# Shaping a nanobody against a UspA domain

How does a binder hold a surface where oily side chains lie among charged groups and exposed backbone? Burying a nonpolar group is generally favorable, but a polar group that gives up its water needs a partner in return. That is the problem posed by this site on a UspA domain-containing protein from Rhodobacterales, where helices and loops meet.

The target's sequence is MFKHIMIPVDLRLPDPVPKALKLAIKFARTDGARLTLVNVYGEQASDAPGGKAAEEMVAVLAREIGAGLGNPVDGIAIYSVDIAAEVDSILAKTAEEIEADLVVVGSHAPRLLDYIFSSHGGYLVRHSKASVFVVR

The starting nanobody's sequence is QVQLQESGGGLVQPGGSLRLSCAASGTTSPPLVMGWYRQAPGKERELVASITIYGITNYAESVEGRFTISRDNVKNTLYLQMNSLKPEDTAMYYCRDKLRDSWGQGTQVTVSS

Structure prediction before any mutation:
């Protein structure tokens, strides 16, 4: 079954719990899979964390989720100069680098499928076999 | 920089209920992880329940099924609904922002016949 699940998270997210995160946790618990939270952050928001702060924030979240889950949970923060332009390609590359076999994303990530399954996404991503679960 | 103020404690009979509140101020964004802790006389402070900004919760075994943690990220308020209270729940209850390691002043809960 799945062994390593990746999910993008937004550190400024509102209430209630994002459905995608709830499902990723459920899959991780069911399969005993490790879970990696990925935050893509930019340079320019007055309330957005900088690089070290983003790393610390996602690490605290991962530890808290891992405490309740009982499986390994990690957090990764990745800088992007232009999040809107780069986030899907960054997520696809990251999934390959950490060897995730499932990526759980919200309904507004259609280009992620193109990067993950496309043989044109570079030689590194053409070996990626990750499944993608899109949550609406 | 974040300031935390608990309220809602008091004296209640066994089997009774209380709702604790914790107002967070001095921040422009909701805290990432909040928790309720308690300390009974002569004992170490222990985690009761925690909740992430996403609503993912953890509970101590001793309170699971009886206590419910929740938060309102618009009001920056943390809650603890305490049902089926027992004398061993008697303690000072503290609210904490886990990332900033900030604590409130505490509110006393006493469960006594």

We number residues sequentially along each chain, without an antibody numbering scheme. Every structure and outcome here comes from computation, and none from measurement.

At the outset, the binder's Leu32 and Val33 in CDR1 lie against a target helix carrying Met57, Val60, Leu61 and Glu64. From CDR2, Tyr54 reaches the target's Leu13, Pro18, Leu21 and Leu61, while Ile56 meets its Ile25. The binder's Ser50, Asn58 and Lys98 make polar contacts with Glu64. Each mutation is made on the best design so far.

## K98Y

With K98Y, predicted binding deteriorates sharply from the starting design. The binder's Lys98, in CDR3, forms a salt bridge with the target's Glu64, and a neutral tyrosine cannot replace that charge pairing. The variant has no reliable docking position, so blaming the lost bridge is an inference. We keep lysine.

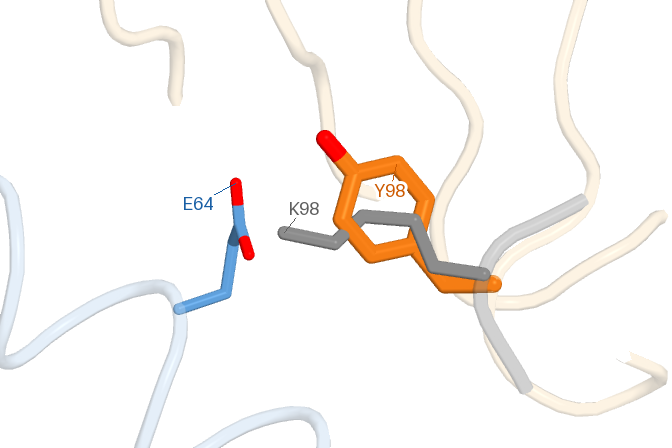
K98Y is overlaid on the earlier design's pose near the target's Glu64, with the old side chain gray, the new one orange and target residues blue. Each close-up shows one of several predicted models, with close polar atoms joined by dashes; the text goes by what most predictions agree on, which may be fewer bonds.

## S29Y

S29Y leaves the binder's modelled hold on the target tighter. Ser29, in CDR1, has no lasting contact, whereas tyrosine reaches the target's Leu11 and Met57 and hydrogen-bonds to the Leu11 backbone. A large ring with a polar tip plausibly suits a spot offering both oily side chains and free backbone.

Elsewhere, the binder's Ile56 gains the target's Lys22, and its Asn58 loses a hydrogen bond to the backbone of the target's Gly68. We carry Tyr29 forward.

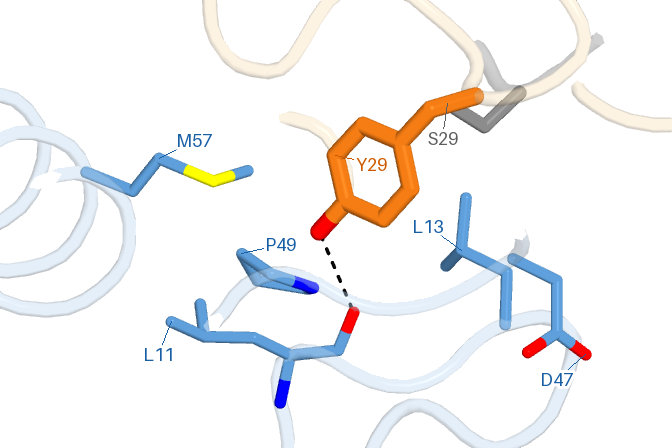
S29Y is shown with the target's Leu11, Leu13, Asp47, Pro49 and Met57.

## Y54H

The Y54H variant's predicted grip is looser than before. In the best design so far, Tyr54 of CDR2 sits among the target's Val9, Leu21 and Leu61 and hydrogen-bonds to the Asp10 backbone. Histidine keeps that bond and the Leu21 contact but gives up Val9 and Leu61. The binder's Leu32 also loses Leu61, and its Val33 loses Val60.

The smaller, more polar ring probably fills this hydrophobic pocket less well, even with the hydrogen bond intact. Tyrosine stays.

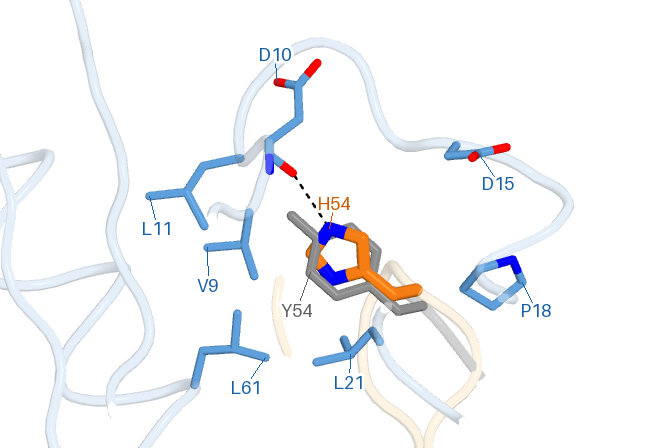
Y54H is shown with target residues including Val9, Asp10, Leu21 and Leu61.

## Y29I

The Y29I variant's affinity is estimated to be lower than that of the best design so far. Isoleucine loses tyrosine's hold on the target's Leu11, hydrogen bond included, and only grazes Asp47, Pro49 and Met57. The binder's Leu32 also slips off the target's Val60. A short, branched side chain seems to lack the reach, so we keep Tyr29.

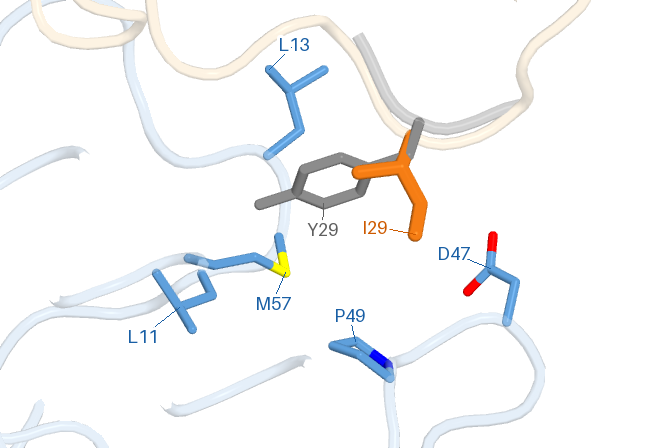
Y29I is shown with the target's Leu11, Leu13, Asp47, Pro49 and Met57.

## I53Y

With I53Y, computed binding falls far below that of the best design so far. Either side chain at this CDR2 position touches the target's Leu13, so the local contact explains little. The change appears at the binder's Tyr29, which leaves the target's Leu11 and Met57 and instead meets Ala48, hydrogen-bonding to its backbone.

The added bulk may push CDR1 out of a better arrangement. We retain Ile53.

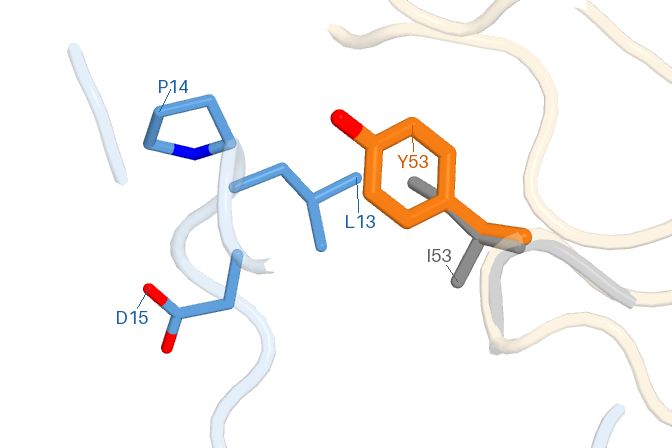
I53Y is shown with the target's Leu13, Pro14 and Asp15.

## Y54K

Y54K leaves the predicted hold much looser. The variant finds no convincing placement, so we cannot assign contacts to lysine. It replaces a ring surrounded by the target's Val9, Leu21 and Leu61, and burying a positive charge among such groups is likely to be costly. Tyr54 remains.

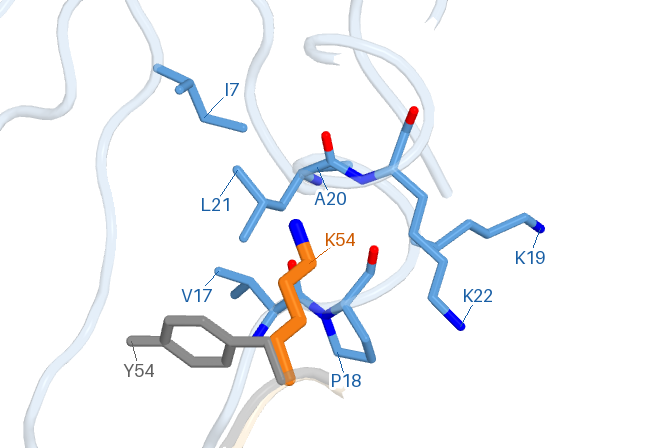
Y54K is laid onto the earlier design's pose, with target residues including Val17, Pro18, Leu21 and Lys22.

## I56E

The I56E variant's modelled grip is far looser than before. Ile56, in CDR2, rests against the target's Leu21, Lys22 and Ile25, while the glutamate variant has no dependable pose. We might imagine glutamate pairing with Lys22, but lysine also has a long hydrocarbon stem, and the other neighbors are oily. The patch seems to prefer a nonpolar partner, and isoleucine stays.

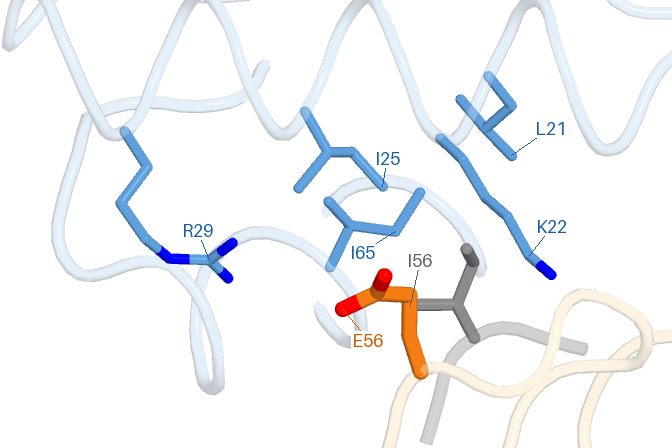
I56E is shown with the target's Leu21, Lys22, Ile25, Arg29 and Ile65.

## Y29M

The Y29M variant's estimated affinity is below that of the best design so far. Methionine still reaches the target's Met57, but loses both the nonpolar contact and the backbone hydrogen bond at Leu11. The binder's Leu32 again loses the target's Val60. A flexible hydrophobic chain apparently does only part of tyrosine's job, so we discard the mutation.

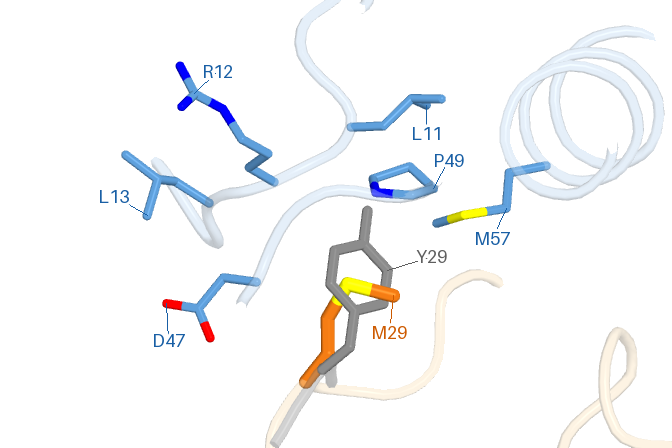
Y29M is shown with target residues including Leu11, Leu13, Pro49 and Met57.

## Y29F

With Y29F, predicted binding deteriorates against the best design so far. Phenylalanine is tyrosine without the hydroxyl, and it keeps the target's Met57 while losing Leu11 and the hydrogen bond. Once more the binder's Leu32 parts from the target's Val60. In this background, the hydroxyl appears to help seat the ring and its loop. We keep tyrosine.

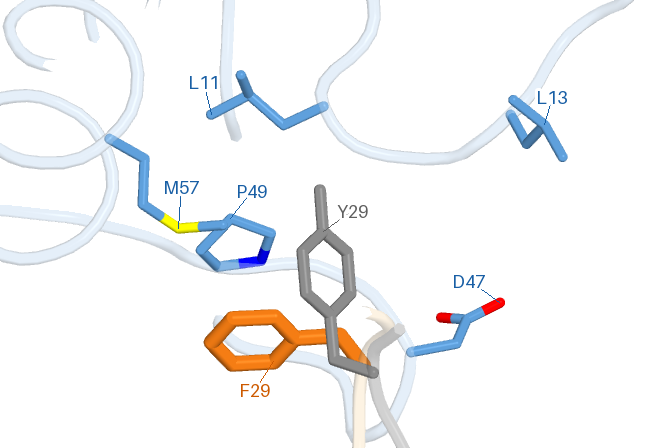
Y29F is shown with the target's Leu11, Leu13, Asp47, Pro49 and Met57.

## L32I

L32I leaves the computed hold tighter. Leucine and isoleucine at this CDR1 position both touch the target's Met57, Val60 and Leu61, and elsewhere the binder's Ile56 loses the target's Lys22. These contacts do not explain the gain. Branching closer to the backbone might stiffen the loop or fit the helix better, but that is conjecture. We carry Ile32 forward alongside Tyr29.

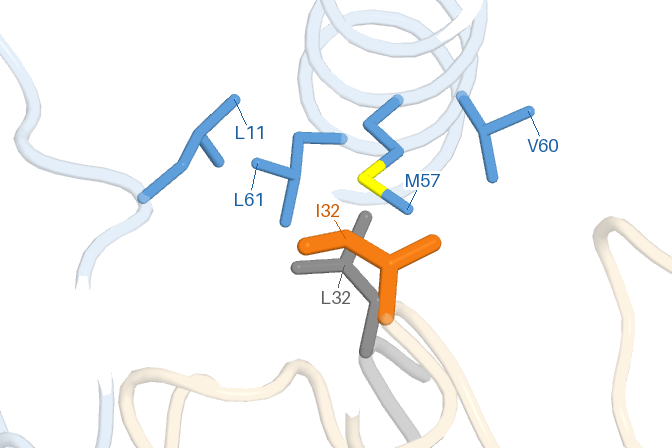
L32I is shown with the target's Leu11, Met57, Val60 and Leu61.

## Y54R

The Y54R variant's predicted grip is much looser than before. The binder's Tyr54 now touches the target's Val9, Pro18, Leu21 and Leu61 and still bonds to the Asp10 backbone. With arginine, no trustworthy complex emerges. Its flat end can donate hydrogen bonds but, like lysine, carries a charge that probably suits this pocket poorly. Tyrosine stays.

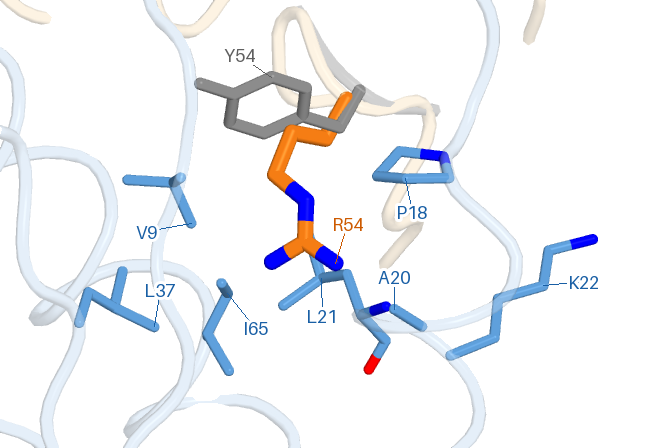
Y54R is laid onto the earlier design's pose, with target residues including Val9, Pro18, Leu21 and Ile65.

## Y29F with Ile32 in place

This Y29F variant's affinity is estimated to be close to that of the best design so far. Here the binder's Tyr29 touches the target's Leu11, Leu13, Pro49 and Met57 and bonds to the Leu11 backbone. Phenylalanine trades all of this for Asp47, while the binder's Ile56 regains the target's Lys22.

The contacts do not readily explain the tie, although this time binder position 32 keeps the target's Val60. The hydroxyl's value seems to depend on the surrounding loop. With no clear gain, we retain Tyr29.

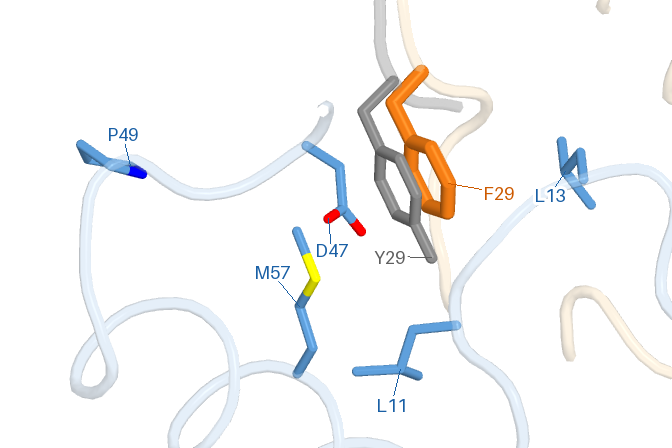
Y29F in the Ile32 background is shown with the target's Leu11, Leu13, Asp47, Pro49 and Met57.

## Y29A

With Y29A, modelled binding deteriorates from the best design so far. Alanine keeps none of tyrosine's contacts and makes no stable ones of its own. The binder's Pro30 also loses the target's Leu13, and its Ile32 loses Val60. This background tolerates losing the hydroxyl but not the whole ring, which suggests that the ring helps position CDR1. Tyrosine remains.

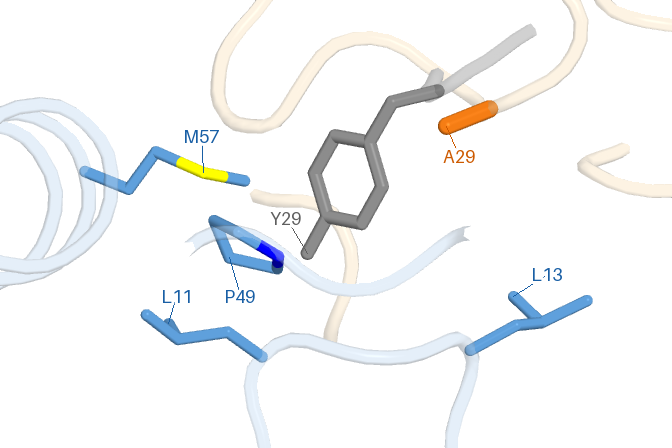
Y29A is shown with the target's Leu11, Leu13, Pro49 and Met57.

## Y54F

Y54F leaves the predicted hold tighter. Phenylalanine gives up the hydrogen bond to the target's Asp10 backbone, keeps Val9, Pro18, Leu21 and Leu61, and adds Leu11. In CDR3, the binder's Leu99 loses the target's Glu56.

Recall that histidine keeps the hydrogen bond and fares worse. Together, these designs suggest that filling the pocket with nonpolar surface matters more than that bond, which may not repay the cost of stripping water from a hydroxyl. We carry Phe54 forward.

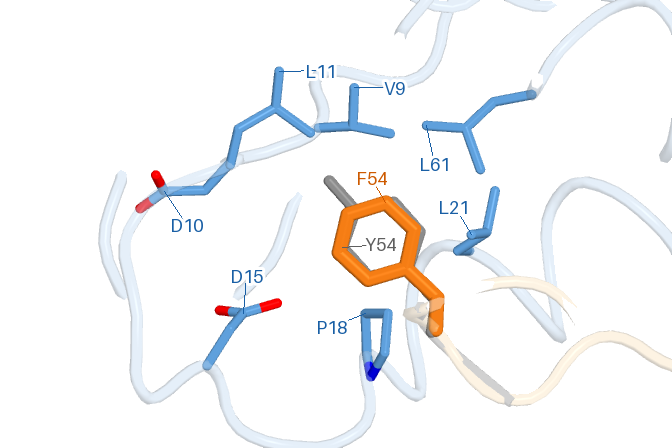
Y54F is shown with target residues including Val9, Asp10, Leu11, Pro18, Leu21 and Leu61.

## F54P

The F54P variant's computed grip is far looser than before, and its position on the target is unresolved. Proline is largely nonpolar, but it is probably too small to span the pocket from the target's Val9 and Leu11 to Leu61, and it may also distort the CDR2 backbone. We keep phenylalanine.

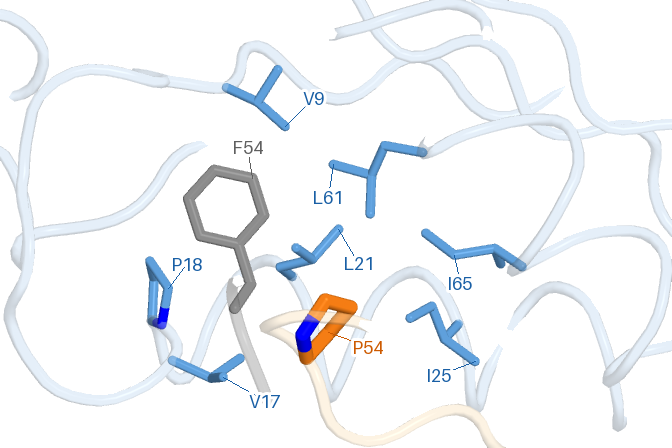
F54P is shown with target residues including Val9, Pro18, Leu21 and Leu61.

## What this target wants from a binder

The best design overall carries S29Y/L32I/Y54F. It is predicted to bind far better than the starting nanobody, with a confidently modelled interface.

Its sequence is QVQLQESGGGLVQPGGSLRLSCAASGTTYPPIVMGWYRQAPGKERELVASITIFGITNYAESVEGRFTISRDNVKNTLYLQMNSLKPEDTAMYYCRDKLRDSWGQGTQVTVSS

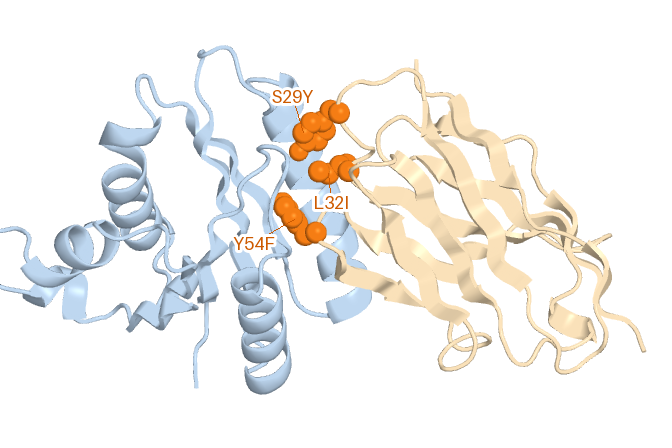
The whole final complex shows the target in pale blue, the binder in pale orange and the side chains that differ from the start as orange spheres.

The predictions favor a large, nonpolar aromatic ring at binder position 54, filling the pocket formed by the target's Val9, Leu11, Pro18, Leu21 and Leu61. At position 29 they favor another ring. Tyrosine reaches the target's Leu11 backbone and fares well in both backgrounds, while phenylalanine matches it only alongside Ile32.

Around these rings, they favor isoleucine at position 32 against the target's Met57, Val60 and Leu61, and at position 56 against its Leu21, Lys22, Ile25 and Ile65. They also favor keeping the binder's Lys98 paired with the target's Glu64. The binder's Ser50 and Asn58 hydrogen-bond to that same glutamate, though neither is tested by mutation.

The predictions argue against positive charge, histidine or proline at position 54, glutamate at 56, tyrosine at 53 or 98, and small or aliphatic side chains at 29. Overall, they favor close nonpolar fit across the oily surface, with the binder's charge placed where the target offers it a partner.